Side-chain preferences of a nanobody designed against RaiA

The starting design is a 126-residue nanobody that sits across the β-sheet of its target, the ribosome-associated translation inhibitor RaiA from Bacteroidota. All structures and outcomes here are computed, so statements about binding describe predicted interface quality and rest on no experiment.

Target sequence: MNVNVHSIHFDADVKLVSFIKEKLAKLDQFHDSILSGEVFLRLEHDGENRENKVVEIRLAVPGNDLFAKRQGKSFEEAAITTVEALRSQVARAKESPRKVS

Starting design: QVQLQESGGGLVQPGSSLRLSCAASGFTFSFYTMHWVRQAPGKGPEWVSIINSDGDATNYATSVKGRFSISRDNPSKTLYLQMNSLRPEDSAVYYCARAIFEVDSDGELSGGAFYRGQGTQVTVSS

Numbering is sequential along each chain and follows no antibody scheme. In CDR1, Phe31 and Tyr32 lie against target Phe40 and Arg58, while Thr33 and His35 meet target Asp65. CDR2 covers target Leu35 and Ala60 with Ile50, and framework Trp47 rests on the target loop at Pro62 and Gly63. CDR3 pairs its backbone with that of target Asp65 and Phe67. Each variant is made from, and compared with, the best design so far, called the parent sequence.

The first variant combines Y32R and N52Y, replacing a tyrosine that touches target Arg58 and an asparagine that touches target Ser36. Predicted affinity decreases, and neither swap is kept. The binder cannot be placed with confidence. One arginine may repel the other, or the new tyrosine may crowd the sheet.

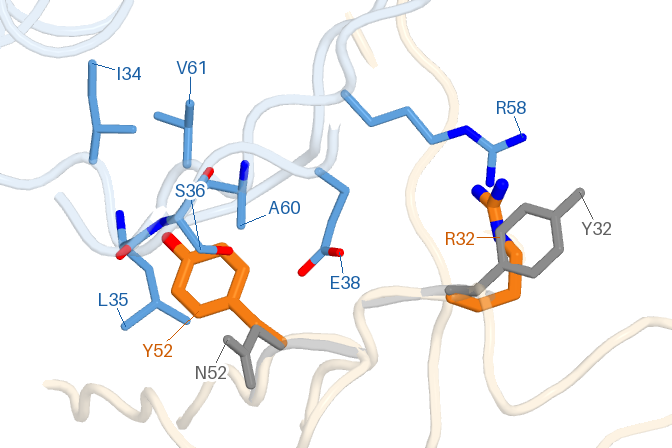
Y32R and N52Y laid onto the parent's pose near target Ser36 and Arg58, with old side chains gray, new ones orange and target residues blue. Each close-up shows one of several predicted models, with close polar atoms joined by dashes; the text counts only contacts that most of the models share.

I100R and D104Q both alter CDR3, where Ile100 lies against target Arg58, Asp65 and Phe67 and Asp104 makes a backbone hydrogen bond to target Arg70. Computed binding is essentially unchanged, so the parent sequence stays. Neither new residue keeps a steady contact, but the pose shifts and binder Phe101 reaches target Arg58. The old contacts appear replaceable.

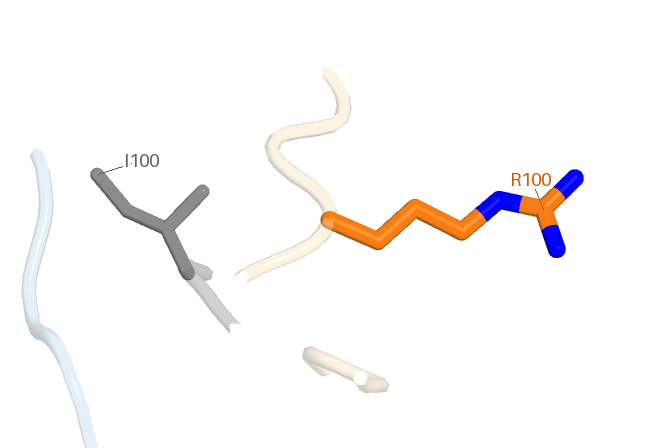
I100R, with the old binder laid onto the new pose.

A99P comes with L109Y. Binder Ala99 touches target Asn64 and pairs backbones with Asp65, while binder Leu109 touches target Gln89 and Arg98. The result is a large predicted gain, and this variant becomes the parent sequence. In a shifted pose, Pro99 rests on target Asp65 and Tyr109 spreads over target Leu66, Phe67 and Gln89. Binder Ile100 loses its packing as Phe101 takes over against target Arg58 and Asp65. Proline may stiffen the loop enough to offset the lost backbone bond, and tyrosine offers a broader surface, but their shares cannot be separated.

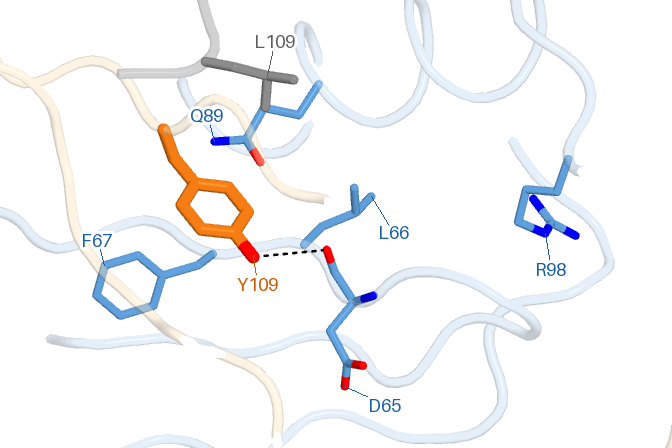
L109Y beside target Leu66, Phe67, Gln89 and Arg98.

N52L and P99N replace the asparagine on target Ser36 and the new proline on target Asp65. The variant ranks far lower and is dropped. No reliable pose emerges. Removing proline may loosen CDR3, and leucine may suit the polar serine poorly.

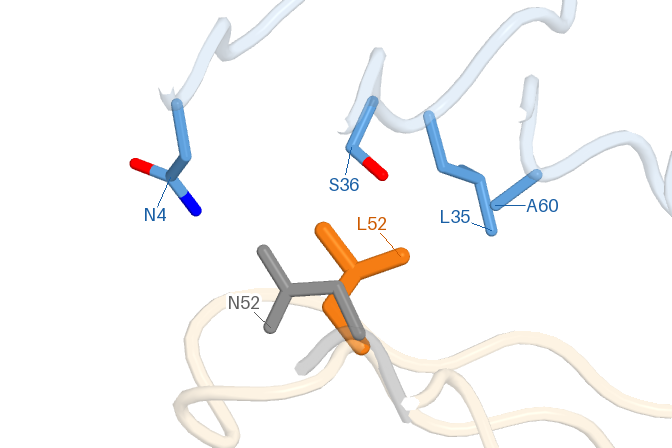
N52L near target Asn4, Leu35, Ser36 and Ala60.

Y109Q removes the ring lying on target Leu66, Phe67 and Gln89, and F114L changes a residue that only grazes target Gly63 and Asp65. Computed binding goes down, leaving the parent sequence in place. Gln109 still touches target Phe67 and hydrogen-bonds to the backbone of Asp65, while binder Leu114 finds no lasting partner. The new bond probably does not repay the lost aromatic packing.

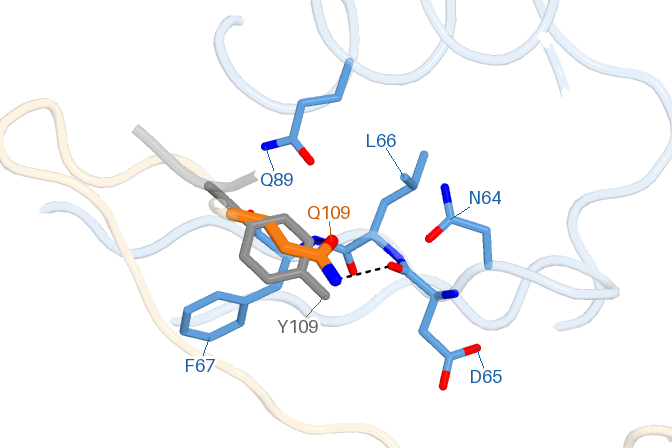
Y109Q among target Asp65, Leu66, Phe67 and Gln89.

I50V is paired with F101W. Ile50 covers target Leu35, Ala60 and Pro62, and Phe101 sits against target Arg58, Asp65 and Phe67. A large predicted loss follows, and both swaps are discarded. Without a dependable pose the cause is uncertain: valine may underfill the hydrophobic patch, or tryptophan may be too large for its site.

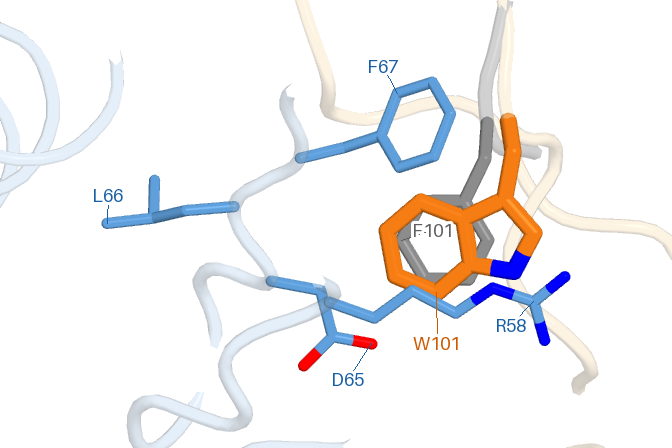
F101W next to target Arg58, Asp65 and Phe67.

F101I replaces the same phenylalanine, together with D56S at a residue that just brushes target Asn2. Predicted affinity decreases sharply, and the parent sequence stands. Ser56 remains peripheral on the binder. Ile101 keeps target Arg58 and Phe67 but misses Asp65, which also loses its packing with binder Thr33. A short, branched side chain probably cannot span this site as a flat ring does.

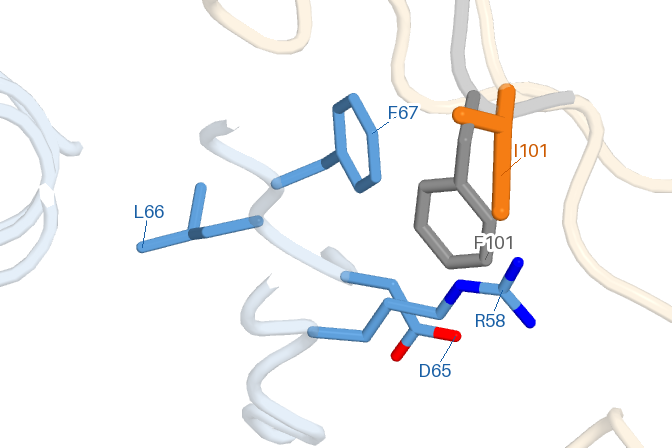
F101I with target Arg58, Asp65, Leu66 and Phe67.

Y32W and I50W put tryptophan in place of the tyrosine on target Arg58 and the isoleucine on target Leu35, Ala60 and Pro62. This variant ranks far lower and is set aside. Trp32 still meets target Arg58, whereas Trp50 trades target Pro62 for Ser36. Binder Thr33 loses its packing, and binder Trp47 comes off target Pro62. Bulk at position 50 may be prying its neighbours away.

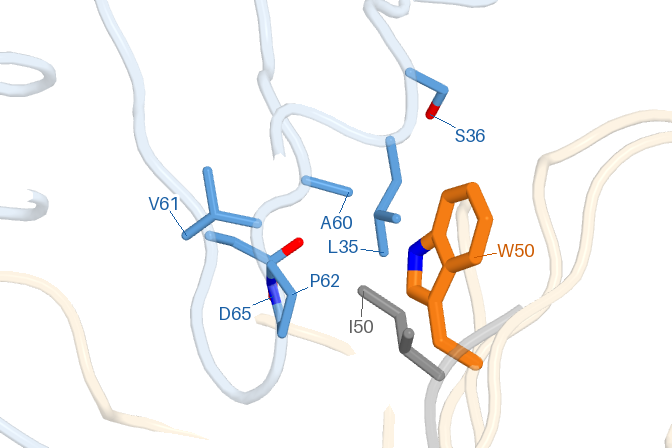
I50W over target Leu35, Ser36, Ala60 and Pro62.

N52L returns with F114R, changing the asparagine on target Ser36 and the phenylalanine at the fringe of target Gly63 and Asp65. The pair gives a predicted loss and is not carried forward. Leu52 still touches target Ser36, and Arg114 hydrogen-bonds to the backbone of target Gly63. However, the pose shifts and binder Thr33 and Ser53 lose packing, which may outweigh the added bond.

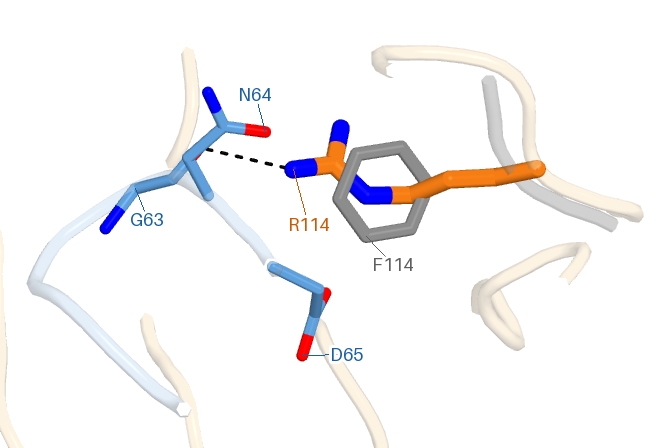
F114R beside target Gly63, Asn64 and Asp65.

D54S and F101L replace an aspartate hydrogen-bonded to target Asn4 and the ring against target Arg58, Asp65 and Phe67. Computed binding goes down, so neither is retained. Ser54 scarcely reaches target Asn4, and Leu101, like isoleucine, misses target Asp65. Either loss could account for the decline, and hydrophobicity alone may not be enough at position 101.

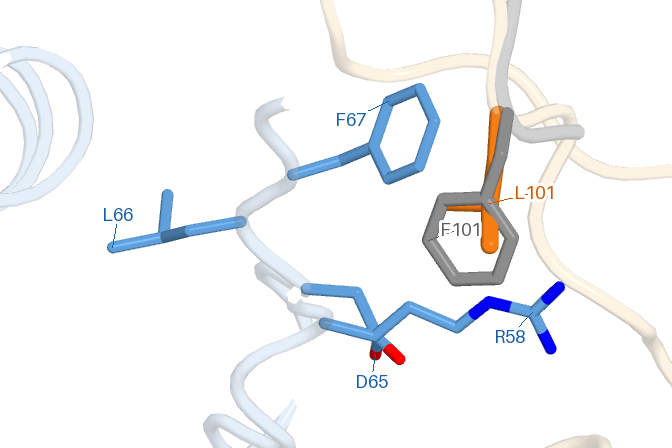
F101L near target Arg58, Asp65 and Phe67.

F31L accompanies N59V. Phe31 lies against target His6 and Phe40, with a backbone hydrogen bond to Arg58, and binder Asn59 touches target Leu35 and Pro62. The predicted loss is large, and the parent sequence is unchanged. Val59 keeps the asparagine's partners, but Leu31 holds only target Phe40, and binder Thr33 and Ser53 lose some packing. This points toward the missing ring, although the valine is not cleared.

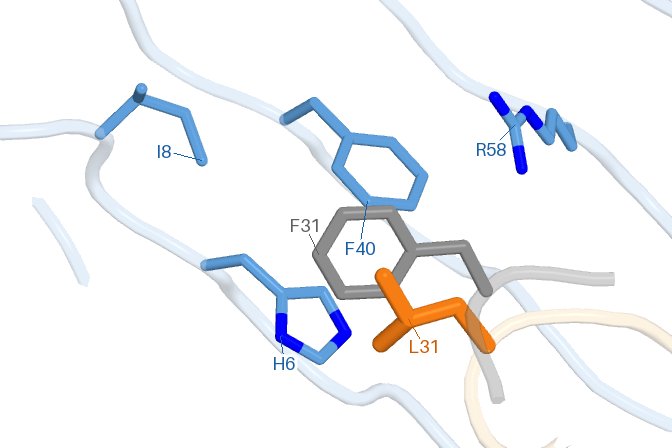
F31L among target His6, Ile8, Phe40 and Arg58.

S53A and D56N both fall in CDR2, where Ser53 touches and hydrogen-bonds to target Glu38 and Asp56 skims target Asn2. Predicted affinity increases, and both swaps enter the parent sequence. Ala53 stays against target Glu38 without the hydrogen bond, and Asn56 remains marginal, so the contacts do not explain the gain. Burying a hydroxyl may have cost more than its bond returned, or less negative charge may help near the glutamate.

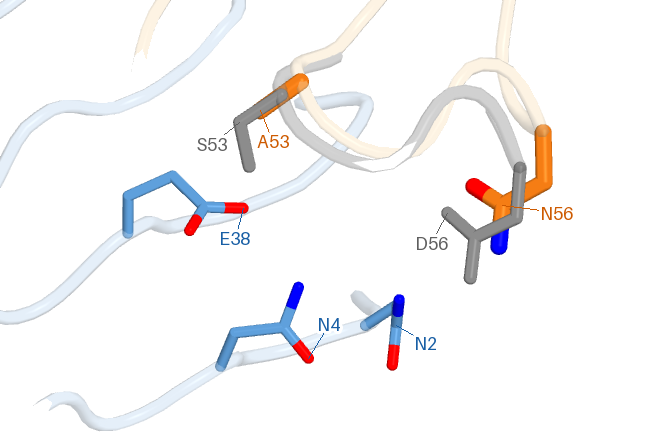
S53A and D56N with target Asn2, Asn4 and Glu38.

N59V is next combined with F101D, altering the residue on target Leu35 and Pro62 and the ring on target Arg58, Asp65 and Phe67. Computed binding goes down steeply, and the variant is dropped. It has no trustworthy pose. An aspartate could in principle pair with target Arg58, but it gives up the ring's surface and would probably be repelled by target Asp65.

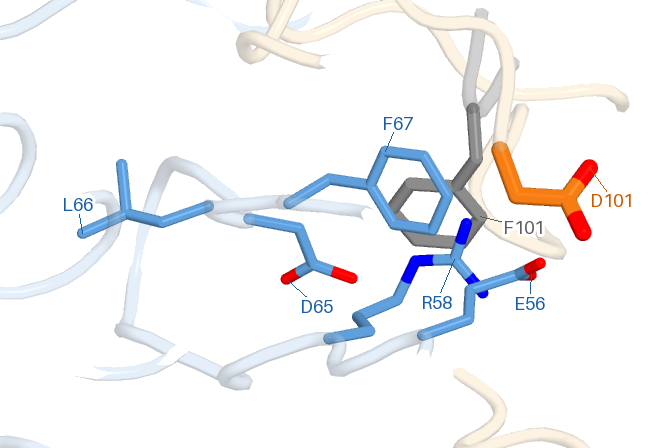
F101D near target Glu56, Arg58, Asp65 and Phe67.

D54A and E102Y each remove an acid. Asp54 hydrogen-bonds to target Asn4 while lying near the like charge of target Glu38, and Glu102 lightly touches target Phe67. The variant ranks far lower, so both acids stay. Ala54 only grazes target Asn4 and Glu38, and binder Tyr102 makes no stable contact. As with D54S, the lost hydrogen bond may matter more than the relieved repulsion.

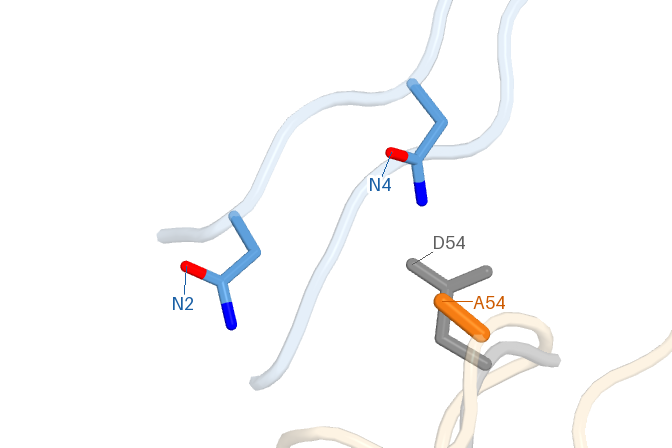
D54A beside target Asn2 and Asn4.

F31Q replaces the ring on target His6 and Phe40, while G112F adds a side chain to a glycine whose backbone bonds to target Asn64. Predicted affinity decreases, and the parent sequence remains. Gln31 keeps target Phe40 and the backbone bond to Arg58 but loses His6. Binder Phe112 leaves target Asn64 for Ser101. Both replacements at position 31 thus miss the histidine, suggesting that a ring is better able to bridge this patch.

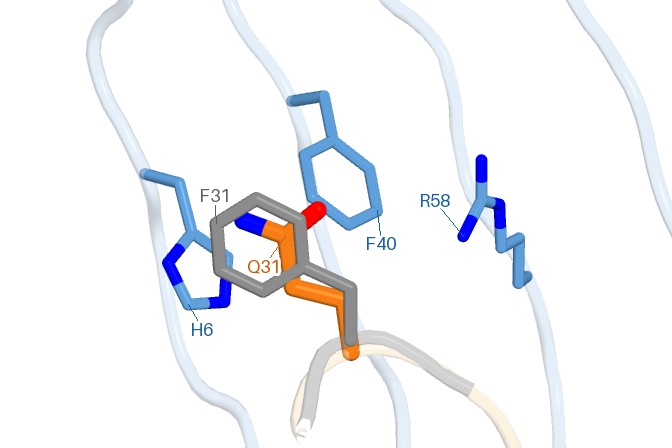
F31Q with target His6, Phe40 and Arg58.

T33H is joined by Y109T. Thr33 touches target Ala60 and Asp65 and hydrogen-bonds to the latter, while Tyr109 now lies on target Leu66 and Phe67. The outcome is a predicted loss, and neither swap is adopted. His33 preserves the threonine's contacts, but Thr109 exchanges packing for a backbone bond with target Phe67. Binder Trp47 and Ile50 also shed contacts. Losing the tyrosine ring again looks costly, though histidine's bulk may contribute.

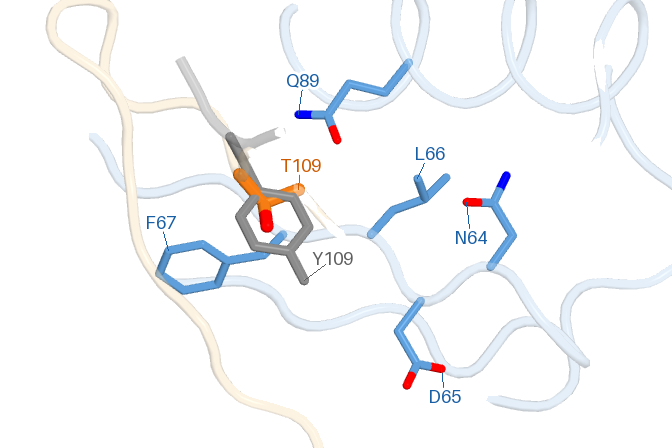
Y109T alongside target Asp65, Leu66, Phe67 and Gln89.

T33S and F101Y both border target Asp65, with the threonine also touching target Ala60 and the phenylalanine target Arg58 and Phe67. Computed binding goes up, and both swaps are kept. Ser33 gives up packing but retains its hydrogen bond to target Asp65. Tyr101 keeps the ring's contacts and adds a hydrogen bond to the same aspartate, whose backbone now also bonds to binder Tyr109. The added hydroxyl plausibly strengthens this polar network, and the smaller serine may make room for it, though neither swap is tested alone.

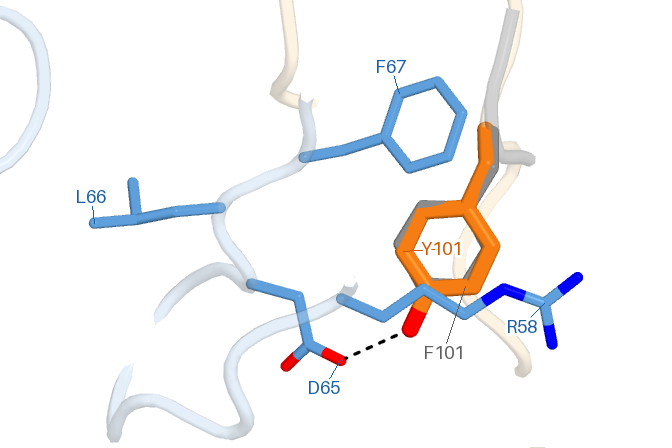
F101Y against target Arg58, Asp65, Leu66 and Phe67.

This variant is the best overall. It carries T33S, S53A, D56N, A99P, F101Y and L109Y, ranks far higher than the starting design, and has a confidently predicted interface.

Final design: QVQLQESGGGLVQPGSSLRLSCAASGFTFSFYSMHWVRQAPGKGPEWVSIINADGNATNYATSVKGRFSISRDNPSKTLYLQMNSLRPEDSAVYYCARPIYEVDSDGEYSGGAFYRGQGTQVTVSS

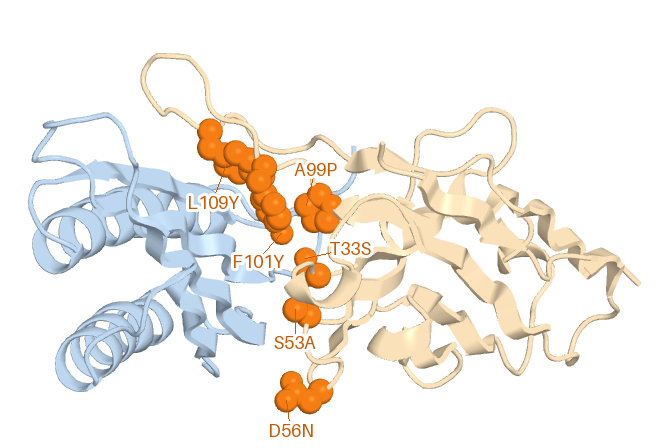
The whole final complex, with the target pale blue, the binder pale orange and the side chains that differ from the start as orange spheres.

Because the swaps come in pairs, the preference at any one position is an inference. The predictions favor a binder that surrounds target Asp65 with hydrogen bonds, here from Ser33, His35, Tyr101 and Tyr109, and lays aromatic rings across the sheet. Binder position 101 suits a single ring against target Arg58 and Phe67, with tyrosine in the highest-ranked design. Tyrosine at 109 covers target Leu66 and Phe67, phenylalanine at 31 bridges target His6 and Phe40, and proline at 99 probably holds CDR3 in shape. In CDR2, the favored arrangement is a medium-sized hydrophobe, isoleucine, at 50, asparagine at 52 facing target Ser36, a small residue at 53, and aspartate at 54 to reach target Asn4.

The predictions argue against aliphatic, acidic or oversized residues at 101, removing the rings at 31 or 109, resizing Ile50, placing leucine or tyrosine at 52, and shortening Asp54. On this target, they favor new hydrogen bonds that leave the aromatic packing intact.